The target was RNA polymerase subunit sigma-70 from Bacteroidota.

Target sequence: MYAMTKEEKQKRFTLFLKEHQGIIRKLCRGYSNNVEDFEDNVQEVHYQLWKSIDRFEERSSAGTWVYRLTLNVCLYNLSKRKKRVDYPMEGKVVTELADAKHEFFREDGPVRILYDSIALLKPIERTIIMLYLEKKEHAVIAEVVGLSVSNVGVKVNRIKKKLKEIVNERLAGNVE

Starting minibinder sequence: SKSPDEIRADEIIYRVIELFRIKKERGGPATPEEREEFRRLKREFNAINARSGGKYSDAQALMALIEDEFQ

Structure prediction before any mutation:
Amino acid sequence: MYAMTKEEKQKRFTLFLKEHQGIIRKLCRGYSNNVEDFEDNVQEVHYQLWKSIDRFEERSSAGTWVYRLTLNVCLYNLSKRKKRVDYPMEGKVVTELADAKHEFFREDGPVRILYDSIALLKPIERTIIMLYLEKKEHAVIAEVVGLSVSNVGVKVNRIKKKLKEIVNERLAGNVE
Amino acid sequence: SKSPDEIRADEIIYRVIELFRIKKERGGPATPEEREEFRRLKREFNAINARSGGKYSDAQALMALIEDEFQ
């Protein structure tokens, strides 16, 4: 597939973000320890999507491709202090990201506890549980993380049980 | 200040957590009344989240973690 015109690329990029921005932000939230890391991860994902969207081959679903692209960005940034890519996108997109990241970084409460608990998991396990919580089938998760469907099933059950225990412990023992 | 939808979304999340804690402290499966309340709360939360364009999707993950306790 050859490169699109600039207008076609912008239109496709905008539609892709509209459809996938929710999952991009959720995945980035699971790999980000603070607002700055979250903003950096989301912005880098947007940049890589922009660079790659005219090369997207429809051999896998768009969702799977977005998950892998997002995972690659988040794992790279998690492992290193990486080059922050300054992407001169339209200011509206940057503004929307800033607003959204505040919504995803609650100060306290059960949602914060959930994401803090997810951050204690190994990186591959974070991806597995985040996709499961997005209601993705085990086969889709297996394709994304490069594991067998059986192995994904075992890991999902173990992680889910562990997270429920943490949520119950940290919220159930209220001391007033 | 928070919008009415934001306030209600927070209330739903705290109520769902309370149902989860009550079930865990009691032990055993969710009662029919608890299952019905959870379904109602989930439906209302999903409607709020959908009309906001996914503003509350991080909280939806918590709902998804807990929901099999009430199925």

Binding outcomes were judged from modelled interfaces, so both structures and outcomes were computed, not measured.

In step 1, R21K in binder helix 1 was predicted to be harmless but brought no gain. Like the arginine, Lys21 lay against target Ala172. It added a hydrogen bond to the backbone of target Leu171, while binder Asp58 lost its salt bridge to target Arg106. The starting design was retained.

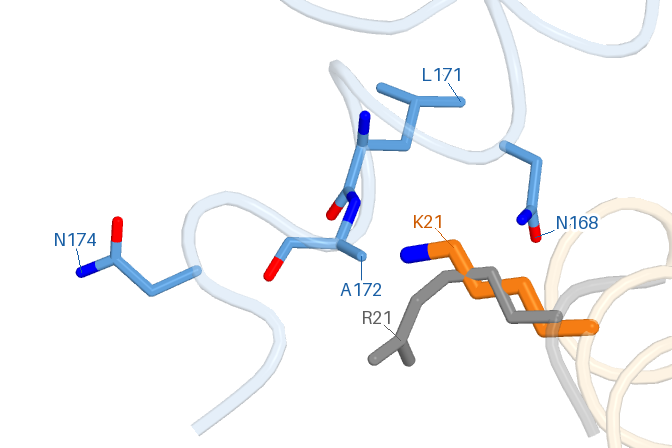
R21K, with the old side chain in gray, the new one in orange, and target Asn168, Leu171, Ala172 and Asn174 in blue. The close-ups each come from a single predicted structure, whose polar contacts are dashed; the description keeps to bonds found in a majority of the models.

Predicted affinity fell in step 2 with D68S, in helix 3. Binder Asp68 had formed salt bridges with target Lys160 and Lys164, whereas serine offered only a hydrogen bond to Lys164. These lysines probably favored a negatively charged partner, and the edit was dropped.

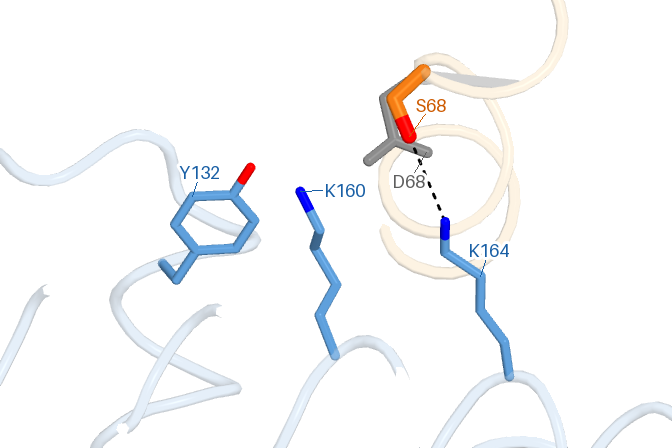
D68S with target Tyr132, Lys160 and Lys164.

Step 3, E67Q in helix 3, scored below the starting design and was discarded. Binder Glu67 had paired with target Lys135, but the similarly sized, neutral glutamine made no stable target contact. Loss of the charge was a plausible cause, although contacts elsewhere also changed.

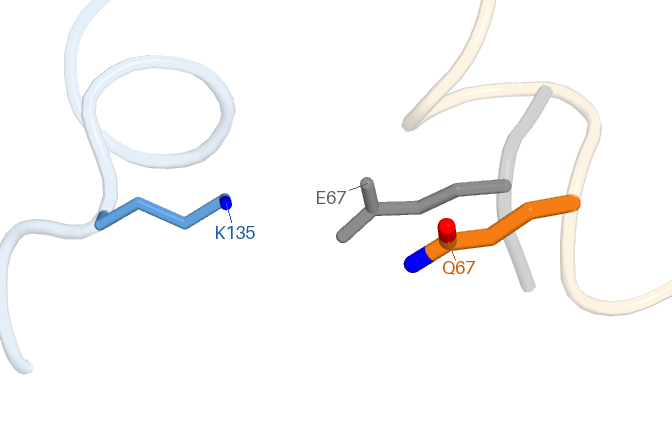
E67Q with target Lys135.

In step 4, A61S/E67L in helix 3 was predicted to be very harmful. Binder Ser61 kept the alanine's contact with target Leu133, Leu67 gave up the salt bridge to target Lys135, and the binder shifted on the target. A hydroxyl beside a hydrophobic residue and the missing charge could each have contributed. Neither edit was kept.

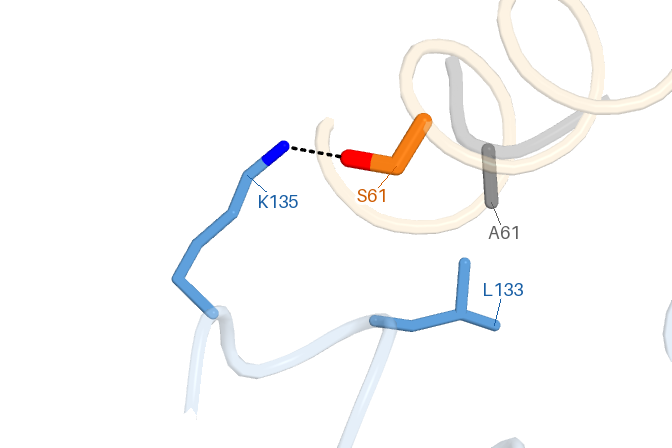
A61S with target Leu133 and Lys135, the old binder superposed on the new pose.

With I66F in step 5, predicted affinity rose. Binder Ile66, in helix 3, had lacked a lasting target contact, whereas phenylalanine reached target Lys164 and Val167, its ring presumably suiting the valine and the hydrocarbon stem of the lysine. In helix 1, binder Asp10 and Tyr14 also gained contacts with target Pro110 and Leu171, respectively. This became the best design so far.

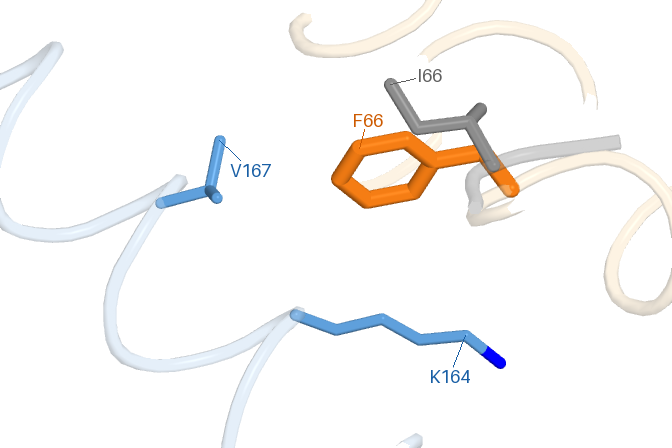
I66F with target Lys164 and Val167.

Step 6, A59Y in helix 3, was predicted to be helpful and was carried forward. Binder Ala59 had only grazed target Val111, while tyrosine rested against both Pro110 and Val111, probably covering more of this nonpolar patch. Nearby, binder Ser57 and Asp58 gained hydrogen bonds to target Lys26 and Tyr115, respectively.

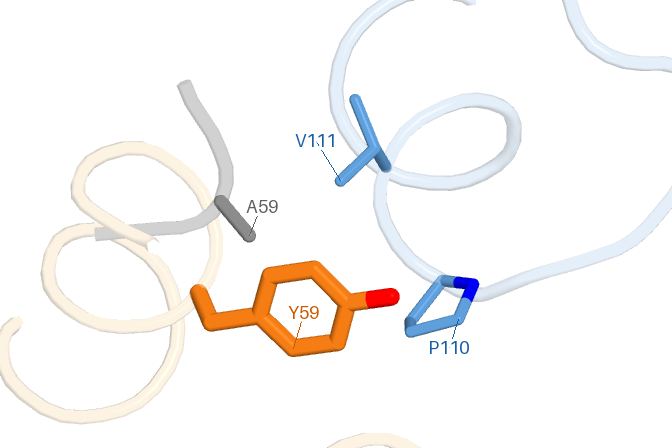
A59Y with target Pro110 and Val111.

In step 7, D58N in helix 3 left predicted affinity about the same. Binder Asn58 lost the aspartate's salt bridge to target Lys26, but still touched Val111, hydrogen-bonded to Tyr115 and now met Phe104. A charge at this position therefore appeared dispensable. The edit was not adopted.

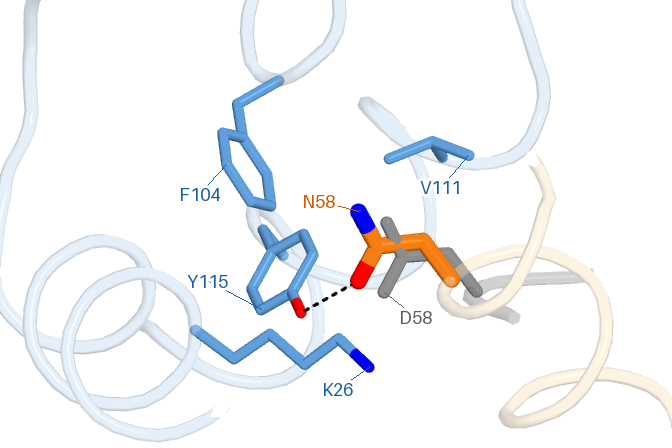
D58N with target Lys26, Phe104, Val111 and Tyr115.

Step 8, G54N, scored level with the best design so far and was set aside. Neither glycine nor asparagine engaged the target from this binder loop before helix 3, consistent with the lack of effect.

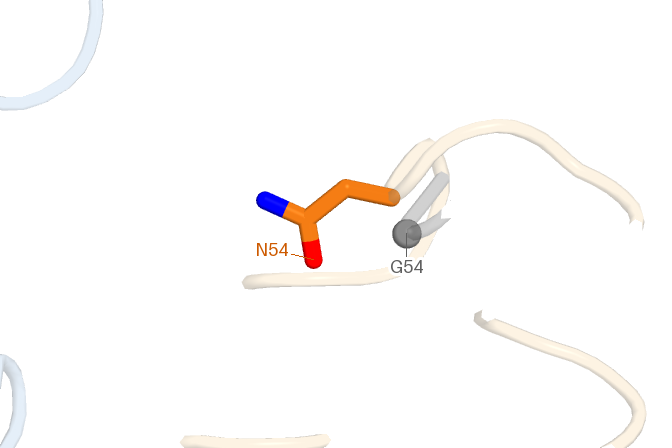
G54N, with no target residue close enough to be drawn.

In step 9, I13F in helix 1 was predicted to be harmless, without benefit. Both side chains contacted target Pro110, so the larger ring apparently added little. Binder Glu67 regained its salt bridge to target Lys135, which the best design so far had come to lack. Ile13 was retained.

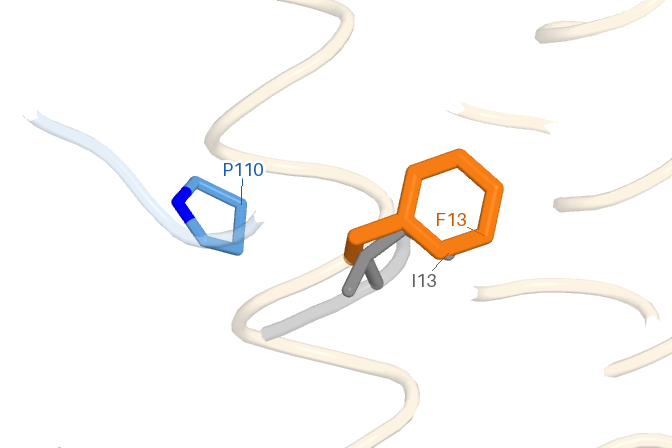
I13F with target Pro110.

Predicted affinity held steady in step 10 with Y59R. Binder Arg59 kept the tyrosine's contact with target Val111 but not that with Pro110. Taken with step 6, this suggested that a side chain long enough to lie against Val111 mattered more than an aromatic ring. Tyr59 stayed.

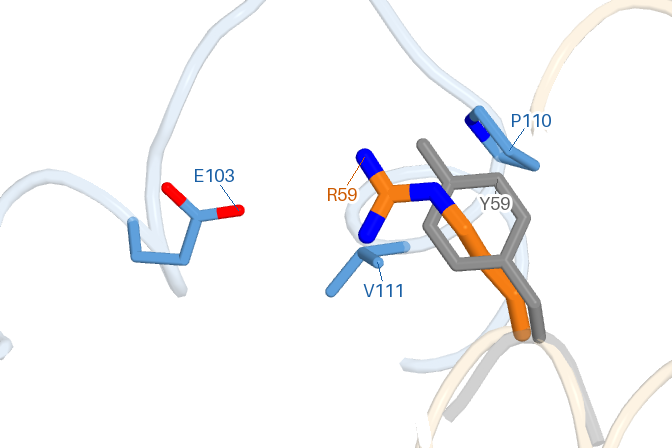
Y59R with target Glu103, Pro110 and Val111.

Step 11, D58E/A64K in helix 3, scored above the best design so far. Binder Glu58 lost the salt bridge to target Lys26, but preserved the contact with Val111 and the hydrogen bond to Tyr115 while extending to Leu114. Binder Ala64 had merely brushed target Leu133 and Lys135, whereas Lys64 lay along both and reached Tyr132. The longer side chains probably covered more surface, although neither edit was tested alone. Both were carried forward.

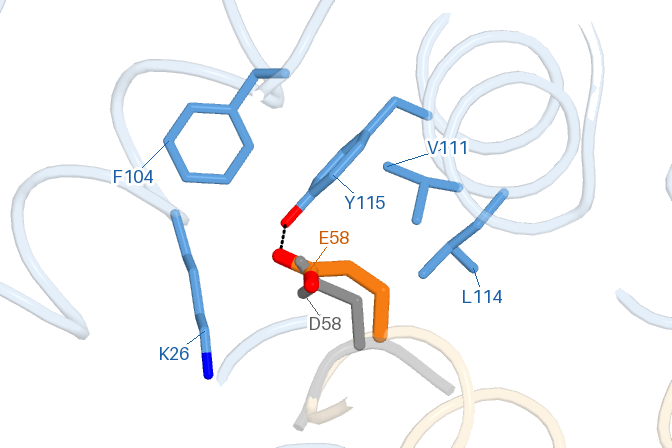
D58E with target Lys26, Phe104, Val111, Leu114 and Tyr115.

In step 12, K64M/F66Q made no appreciable difference to predicted affinity. Binder Met64 remained against target Leu133 and Lys135 but lost Tyr132. Binder Gln66 exchanged the ring's contacts with target Lys164 and Val167 for a hydrogen bond to Asn168, and contacts along helix 1 rearranged. The new interactions may have offset the lost ones, but the effects of the edits could not be separated. Neither was kept.

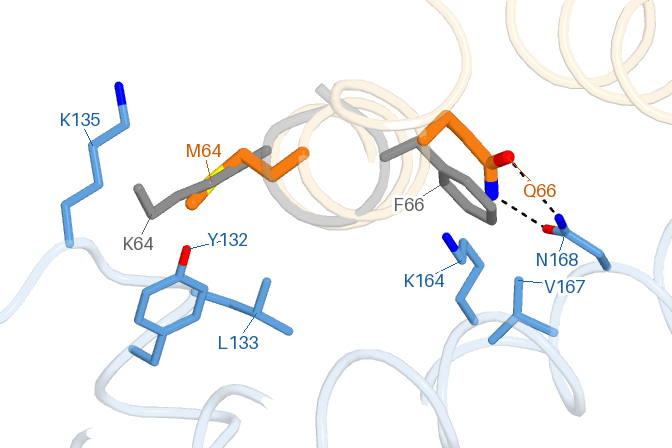
K64M/F66Q with target Tyr132, Leu133, Lys135, Lys164, Val167 and Asn168.

Step 13, F20D in helix 1, was predicted to be neutral and was not retained. Binder Phe20 had leaned on target Lys164 and Asn168, while aspartate hydrogen-bonded to Asn168. This polar part of the target seemed to accept either kind of contact, even though binder Lys24 also lost its salt bridge to target Glu165.

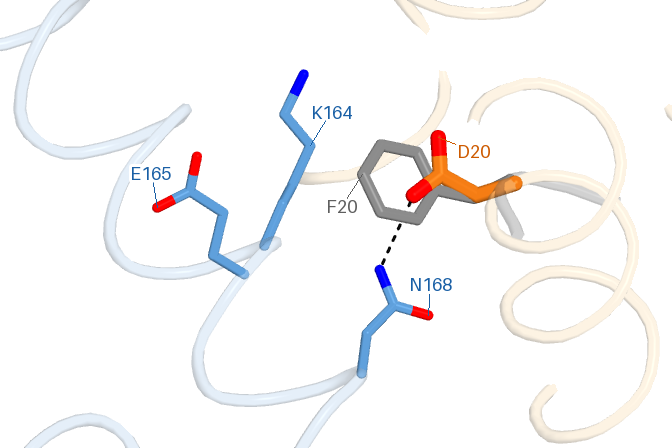
F20D with target Lys164, Glu165 and Asn168.

With E58A/L62A in step 14, predicted affinity fell. Binder Ala58 still touched target Val111 but no longer reached Leu114 or Tyr115. Binder Leu62, a turn further along helix 3, had nestled among target Pro110, Leu114 and Val167, whereas alanine only skimmed Leu114. Either truncation, or both, could have left this largely hydrophobic surface poorly covered. The edits were rejected.

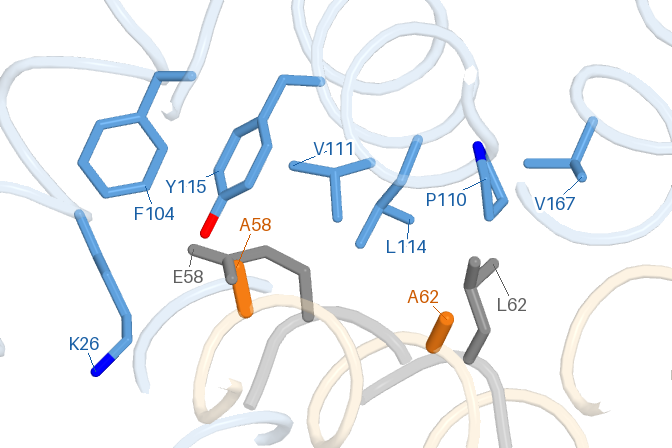
E58A/L62A with target Lys26, Phe104, Pro110, Val111, Leu114, Tyr115 and Val167.

Step 15, F66V, scored far below the best design so far and was discarded. Binder Val66 lost the ring's contacts with target Lys164 and Val167. Helix 1 contacts also changed, with binder Asp10 and Ile13 leaving target Pro110 and binder Tyr14 leaving target Leu171. Like the original isoleucine, the short, β-branched valine probably could not span a gap that phenylalanine and glutamine had crossed.

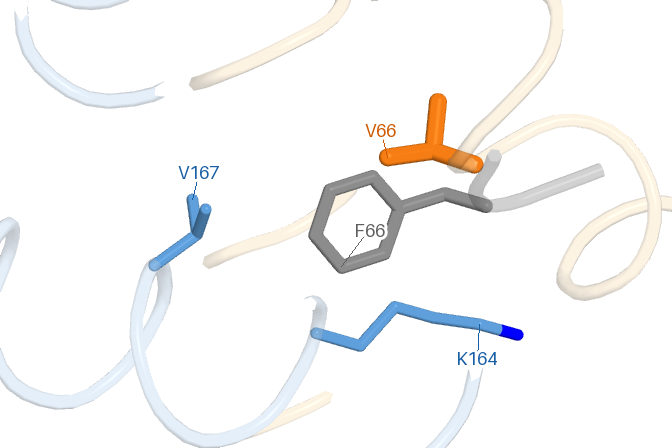
F66V with target Lys164 and Val167.

The best design overall came from step 11, carried D58E/A59Y/A64K/I66F, and had a predicted affinity far above that of the start.

Final sequence: SKSPDEIRADEIIYRVIELFRIKKERGGPATPEEREEFRRLKREFNAINARSGGKYSEYQALMKLFEDEFQ

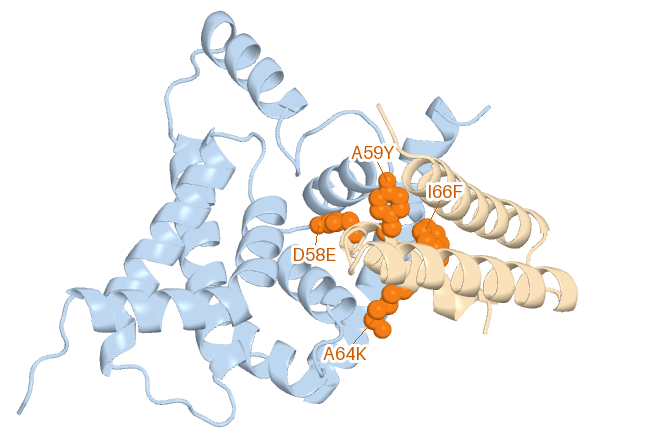
The final complex, with the target in pale blue, the binder in pale orange and the side chains changed by D58E/A59Y/A64K/I66F as orange spheres.

Overall, the predictions favored a binder whose helix 3 extended long side chains over the target's nonpolar surface and offered negative charge to the adjoining lysines. Binder Phe66 met target Lys164 and Val167, tyrosine or arginine at binder position 59 covered target Val111, and binder Asp68 paired with target Lys160 and Lys164. Combined edits further supported binder Glu58 and Leu62 around target Leu114 and Tyr115, and a long residue at binder position 64 against target Leu133. Binder Leu65 and Glu69, with Tyr14 and Ile17 in helix 1, also lined the interface but were never varied, while positions 13, 20, 21 and 54 tolerated the substitutions tried.

The predictions disfavored β-branched residues at binder position 66, shortening positions 58 and 62 together to alanine, and removing the acid at position 68. Replacing binder Glu67 with a neutral residue was also unfavorable in the starting design, especially as A61S/E67L, although its salt bridge was absent from the final model.